# Designing an antibody Fv against a Prevotellaceae thioesterase superfamily protein

Target sequence: MTDHELKIEYHHSMPIQLRWMDADAFGHVNNTMYFQYYDTAKMDYFRKVCHEITDKYAIVTVHLDANFMHQVYTKDDEVIVRSAITHIGHTSFTFRQELVGKDGEVKCIGETIMVLFDTDKEKTVAFTPEWRVMIERFEGRKL

Starting Fv: VH: EVQLVESGGVLVKPGGSLKLSCAASGFTFSSYIMSWVRQTPEKRLEWVATIFLNGDRTYYTDDVKGRFTVSRDNARNNLFLQMSHLRSEDTGIYYCSRQNDEGALDFWGRGTTLTVSS VL: DIQMTQSPTSLSVSVGETVTITCRISENIDGMLAWYQQKEGKSPQLLVYAASNLADGVPSRFSGSGSGTQYSLKINSLQSEDFGNYYCQHYELVTSTFGGGTKVEIK

Computed backbone of the complex, before any changes:
């Protein structure tokens, strides 16, 4: 969204500690590691907002986009991941996540489309109305 | 602009092995779940296999479990289907396909024909 | 096992007629159903997903409907380019099942 009237409001953030093994020989964090940081933050999101969802079901990525804007260096020791659910579809839901450096600069924007998955039955699961309400209250808007 | 081009289908004797390839272009290949679907000579469509973004999850129809392996090379935009212990009932046109957000197959390749016959 | 019955197996129709194809499934699939068109000598193309959502670029004369165990594809005012085979699909992340197909041919 490029219009001035819409912004993503983030109500969830999580610090991620950077490890030497996350980087190449020049100290640059590998781009693939950003997705692992995002996944960690998604689990923390649900733990804080609605832990029953992840107690019962897996969250499974079915589509992934990322915009890599600036490098992250392990010498910075820590980055912040901000996370929001921006859409709830028929059987899917969308996370928007930002990786933010100590300098306040957005380093990477990720957008993932996910489903709830019952691993025992091997089936996708829709959000209950109760769970939808919990997420909408946290995000402060209808989804 | 999305293109999926399968290759590698040939005539193979029963019990033989073969690897099919699919070259993807016009989209960010690593962002999508990919599937193989085959079409029998009777024109029936049969789902064969599905592979997730990193290749970390793979799923197969029961008929091919233990015989077929789906894989992907995201750096080169290729999807693969390694087949072994081929049977006459594996004969068909094999399509590479891309899943949309809901799991439906929004783009299909042009297919490659496998014939398993003595 | 999920069983899918697609009907009719074939249709002989003229340009301008309205066509309805039905897909019945042995259990409730909660709208996780797609429709595909396959023209002679071509690969399948997605028409409808999630029971009623038209795929990008699909003409508005196509529509999908249904819920639970019964779904339909409707072609209003069939055009000459609409002849071919039509398939329903119940899709899941980890498995899927196709209907047997419906051949739509010129009368």

Every structure and binding outcome here comes from prediction, and none has been measured.

## LC p.Glu92Phe

The first design replaces Glu92 in CDR3 of the light chain (LC) with phenylalanine; both LC and the heavy chain (HC) are numbered sequentially. The starting Fv, our parent sequence for now, has no reliable pose on the target, so the glutamate has no contacts to report.

The mutation is disfavored by the calculation. Trading a charge for an aromatic ring leaves the pose uncertain, and there is no interface from which to read a reason. Glu92 stays.

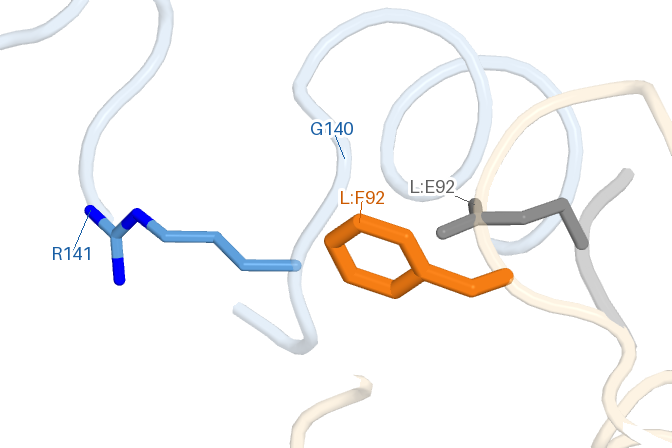
LC p.Glu92Phe near target Gly140 and Arg141, with the old binder laid onto the new pose, the old side chain gray, the new one orange and target residues blue. In every panel, a dashed line is a polar contact in that particular model; the text follows the consensus of the predictions, so the two can differ.

## HC p.Leu53Asn

In CDR2, HC Leu53 becomes asparagine, which is similar in size but polar. The leucine has no dependable contacts in the unsettled parent.

This design is predicted to bind more weakly. It also fails to find a convincing placement, so the structure cannot tell us why, and leucine is retained.

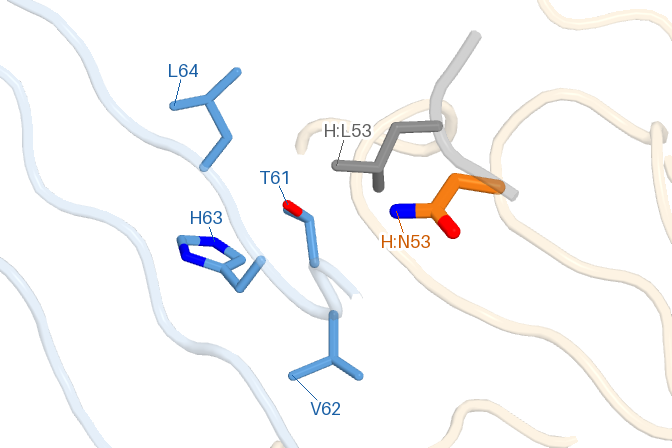
HC p.Leu53Asn with target Thr61, Val62, His63 and Leu64.

## HC p.Ser31Tyr

Here the small Ser31 of HC CDR1, likewise without known partners, gives way to tyrosine.

The calculation strongly favors the change, and the Fv now adopts a well-defined pose. Tyr31 lies against target Leu64 and Asp65, and its backbone hydrogen bonds to the backbone of Leu64. Those target residues belong to a β-strand. Serine has the same backbone groups, so the gain probably comes from the ring, whose broad surface could hold the loop where that bond can form. This design becomes the parent sequence.

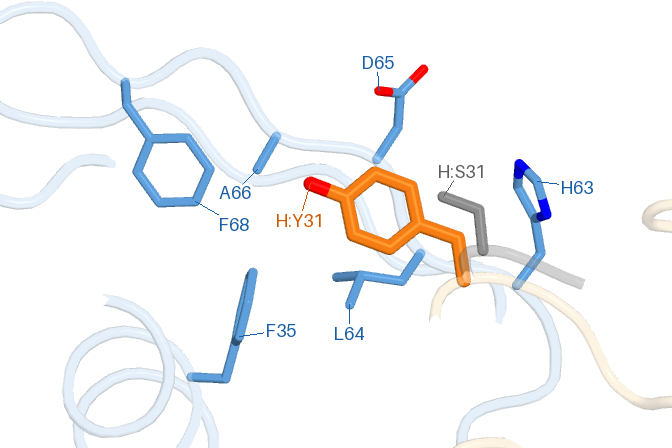
HC p.Ser31Tyr with target Phe35, His63, Leu64, Asp65, Ala66 and Phe68.

## HC p.Leu53Pro

With the Fv docked, HC Leu53 rests on Thr61, Val62 and Leu64 of the same target strand. This mutation puts proline there.

Predicted binding is much weaker, and the pose becomes unreliable. Proline has less reach than leucine and restricts the backbone, so it may both remove packing and distort CDR2. The parent keeps its leucine.

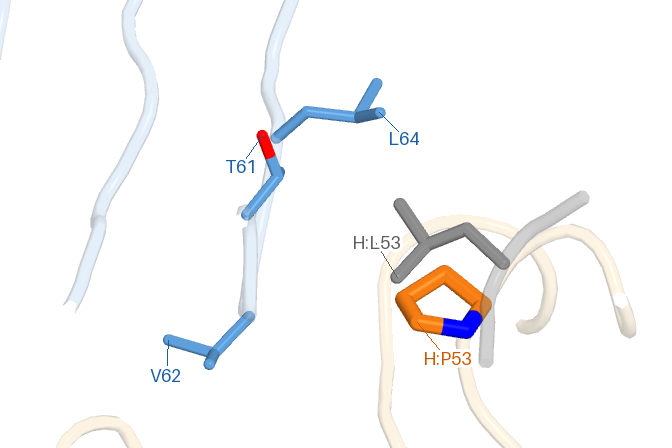
HC p.Leu53Pro with target Thr61, Val62 and Leu64.

## HC p.Tyr31Gln

Glutamine takes the place of HC Tyr31, which packs against target Leu64 and Asp65 and shares a backbone hydrogen bond with Leu64.

The design is heavily disfavored by the calculation, and no trustworthy pose remains. Glutamine is longer than serine and can form hydrogen bonds, but it appears to be a poor substitute for a flat, rigid ring. Tyr31 is kept.

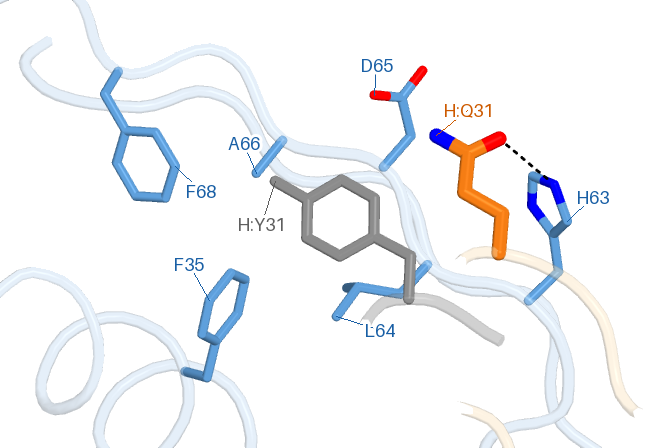
HC p.Tyr31Gln with target Phe35, His63, Leu64, Asp65, Ala66 and Phe68.

## LC p.Asp30Gly

Asp30 in LC CDR1 touches His90, in a loop of the target. Mutating it to glycine removes the side chain altogether.

The resulting Fv is predicted to bind far more weakly, with no clear position on the target. Aspartate is a natural polar partner for histidine, and losing it may release this side of the interface. Glycine could also make the CDR too flexible, and this design cannot separate the two effects. Asp30 remains.

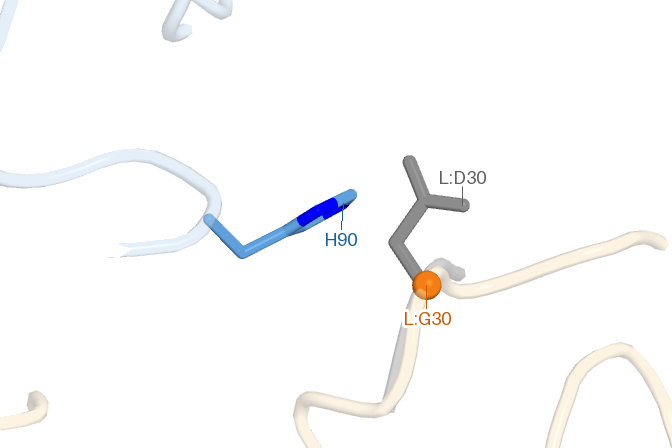
LC p.Asp30Gly with target His90.

## HC p.Asp101Arg

This mutation reverses the charge at position 101 of HC CDR3, where aspartate sits against target His63 and Ile113.

Tighter binding is predicted. Arg101 keeps those contacts and adds a salt bridge to target Glu111. Its long side chain seems well suited to the spot: the hydrocarbon portion can pack on the strands while the positive tip reaches an acid that aspartate would tend to repel. Arg101 joins Tyr31 in the parent sequence.

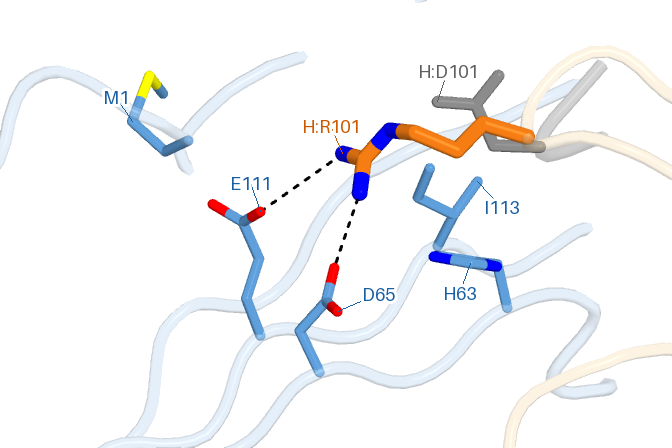
HC p.Asp101Arg with target Met1, His63, Asp65, Glu111 and Ile113.

## HC p.Tyr31Arg

Arginine now replaces HC Tyr31, the residue lying along target Leu64 and Asp65 with its backbone bonded to Leu64.

The calculation disfavors this by a wide margin, and the docking is again uncertain. A positive charge might look like a match for Asp65, but no dependable pairing emerges. Since serine, glutamine and arginine all leave the Fv unsettled, aromatic packing is the likeliest requirement, and tyrosine stays.

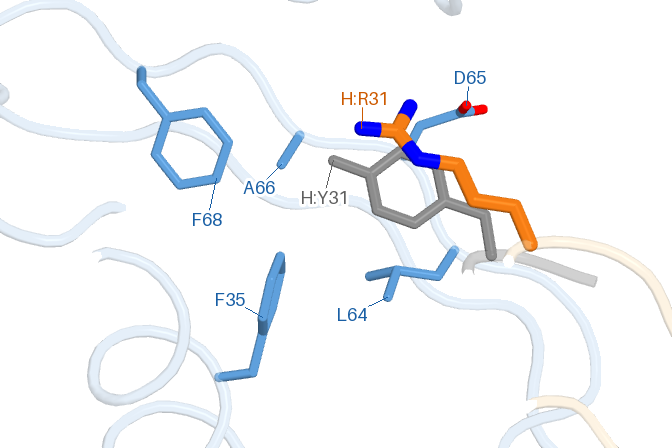
HC p.Tyr31Arg with target Phe35, Leu64, Asp65, Ala66 and Phe68.

## HC p.Tyr59Trp

HC Tyr59, in CDR2, leans on target Phe117 and Glu122. The design swaps it for the larger tryptophan.

Binding is predicted to be much weaker. Trp59 touches the same target residues, so the contacts do not explain the drop. The bulkier ring may fit awkwardly, or the tyrosine hydroxyl may be missed. Tyr59 is retained.

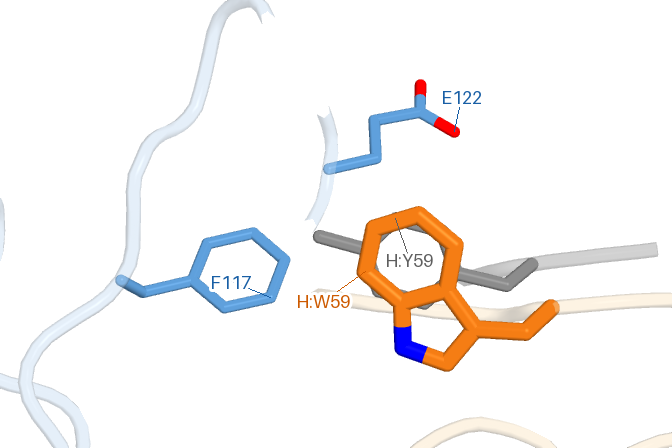
HC p.Tyr59Trp with target Phe117 and Glu122.

## HC p.Ile33Met

Back in HC CDR1, the branched Ile33 contacts target Val62. It is changed to the more flexible methionine.

The calculation rates the two about equally. Met33 also rests on Val62, suggesting that either hydrophobic side chain can cover this valine. With nothing gained, the parent sequence keeps isoleucine.

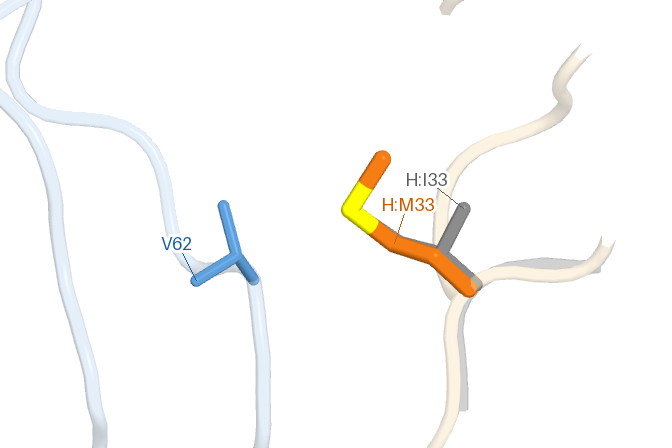
HC p.Ile33Met with target Val62.

## LC p.Leu93Trp

Leu93 of LC CDR3 packs against target Val62, Val115 and Thr124. Tryptophan is introduced in its place.

This design is predicted to bind much more tightly. Trp93 gives up the Thr124 contact, stays on both valines and gains a hydrogen bond to Thr91 in the target loop. An indole offers a wide nonpolar face together with an NH donor, which plausibly suits a hydrophobic patch with a polar rim. Trp93 is carried forward alongside HC Tyr31 and Arg101.

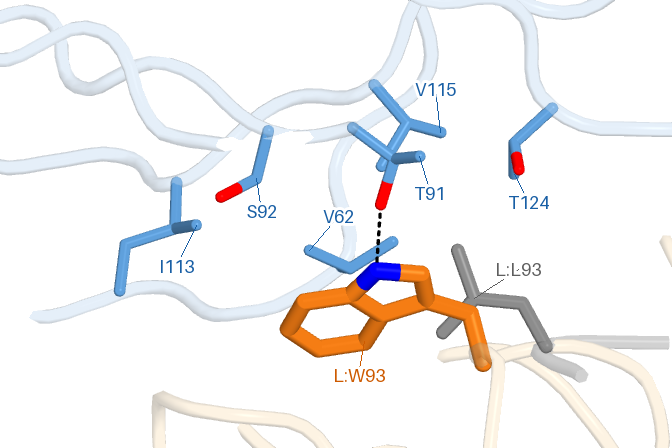
LC p.Leu93Trp with target Val62, Thr91, Ser92, Ile113, Val115 and Thr124.

## HC p.Leu53Tyr

In the current parent, HC Leu53 sits on target Thr61 and Val62. This design gives it an aromatic side chain, tyrosine.

The mutation is strongly disfavored by the calculation. Tyr53 touches Thr61 and Leu64 but loses Val62, perhaps because the ring is too long to tuck in as leucine does. Taken with asparagine and proline, this suggests a preference for a medium-sized aliphatic residue that leaves the backbone unstrained. Leu53 stays.

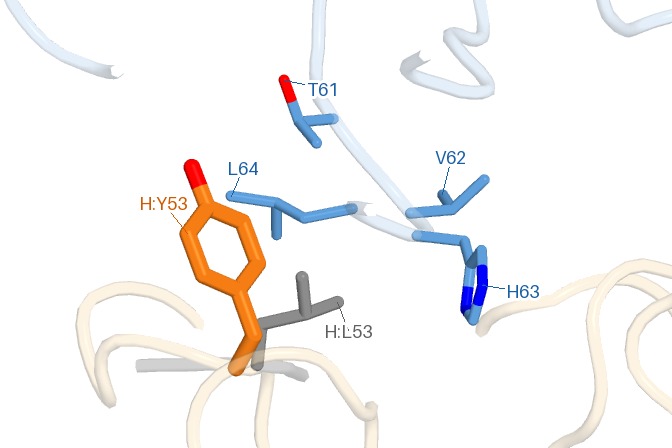
HC p.Leu53Tyr with target Thr61, Val62, His63 and Leu64.

## HC p.Arg101Tyr

Tyrosine is substituted for HC Arg101, which packs on target His63 and Ile113 and pairs with Glu111.

The prediction is for weaker binding. Tyr101 preserves the packing but cannot form the salt bridge. Aspartate, arginine and tyrosine all reach His63 and Ile113, so the charge pairing is probably what sets arginine apart, and it is kept.

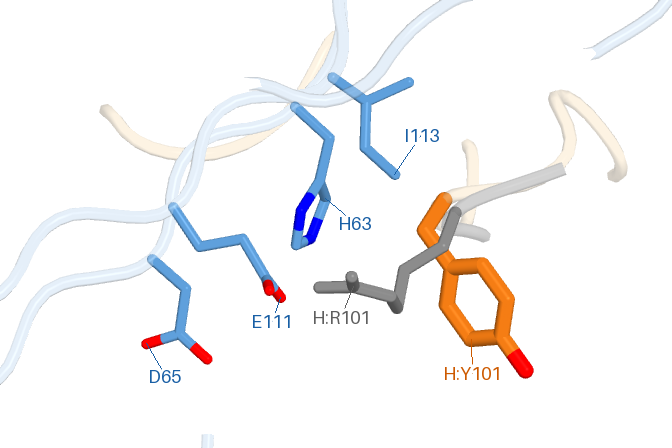
HC p.Arg101Tyr with target His63, Asp65, Glu111 and Ile113.

## LC p.Trp93Asn

LC Trp93 covers target Val62 and Val115 and hydrogen bonds to Thr91. Here it becomes asparagine.

The calculation sharply disfavors the swap, and the Fv no longer has a credible pose. Asparagine can donate a hydrogen bond but offers the valines little surface. Leucine did support a pose, so hydrophobic coverage seems to be the basic need, with tryptophan's size and hydrogen bond adding to it. Trp93 stays.

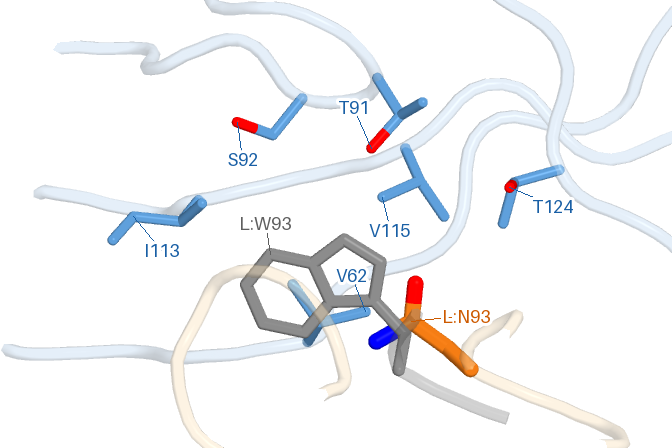
LC p.Trp93Asn with target Val62, Thr91, Ser92, Ile113, Val115 and Thr124.

## The final design: HC p.Ser31Tyr, HC p.Asp101Arg and LC p.Leu93Trp

The best design combines these three mutations. It has a confidently modelled interface and is predicted to bind far more tightly than the starting Fv.

Final Fv: VH: EVQLVESGGVLVKPGGSLKLSCAASGFTFSYYIMSWVRQTPEKRLEWVATIFLNGDRTYYTDDVKGRFTVSRDNARNNLFLQMSHLRSEDTGIYYCSRQNREGALDFWGRGTTLTVSS VL: DIQMTQSPTSLSVSVGETVTITCRISENIDGMLAWYQQKEGKSPQLLVYAASNLADGVPSRFSGSGSGTQYSLKINSLQSEDFGNYYCQHYEWVTSTFGGGTKVEIK

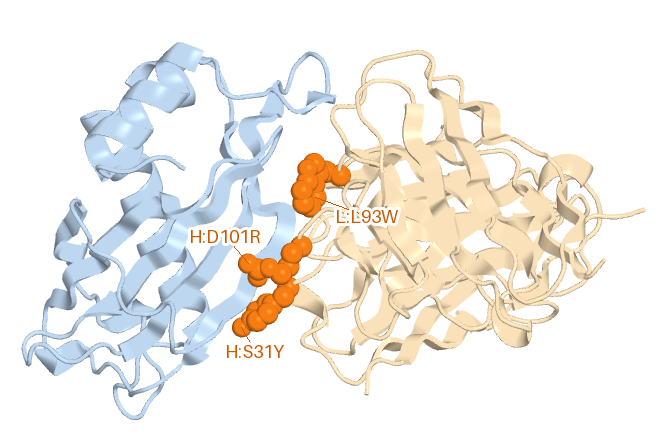
The whole final complex, with the target pale blue, the binder pale orange and the side chains that differ from the start as orange spheres.

## What this target wants from a binder

The predictions favor a binder that covers the target strand from Val60 to Asp65. Target Val62 is the hub, met by HC Ile33, Phe52 and Leu53 and by LC Trp93. Leucine is preferred at HC 53, while HC 33 accepts isoleucine or methionine. Tyrosine at HC 31 anchors the Fv at target Leu64 and Asp65, and in the final model also reaches the helical Phe35. Tryptophan at LC 93 links the target's valine patch to Thr91.

Around that core, the calculation favors a long, positive side chain at HC 101 for target Glu111, and tyrosine at HC 59 against Phe117 and Glu122. In the final model, LC Asp30 hydrogen bonds to target His90 and LC Glu92 to Thr124, so both acids look worth keeping.

The predictions argue against nonaromatic polar residues at HC 31, asparagine or proline at HC 53, glycine at LC 30 and asparagine at LC 93. They also discourage adding aromatic bulk indiscriminately: large rings help at HC 31 and LC 93, but are disfavored as replacements for HC Leu53, Tyr59 and Arg101 and, in the undocked start, LC Glu92.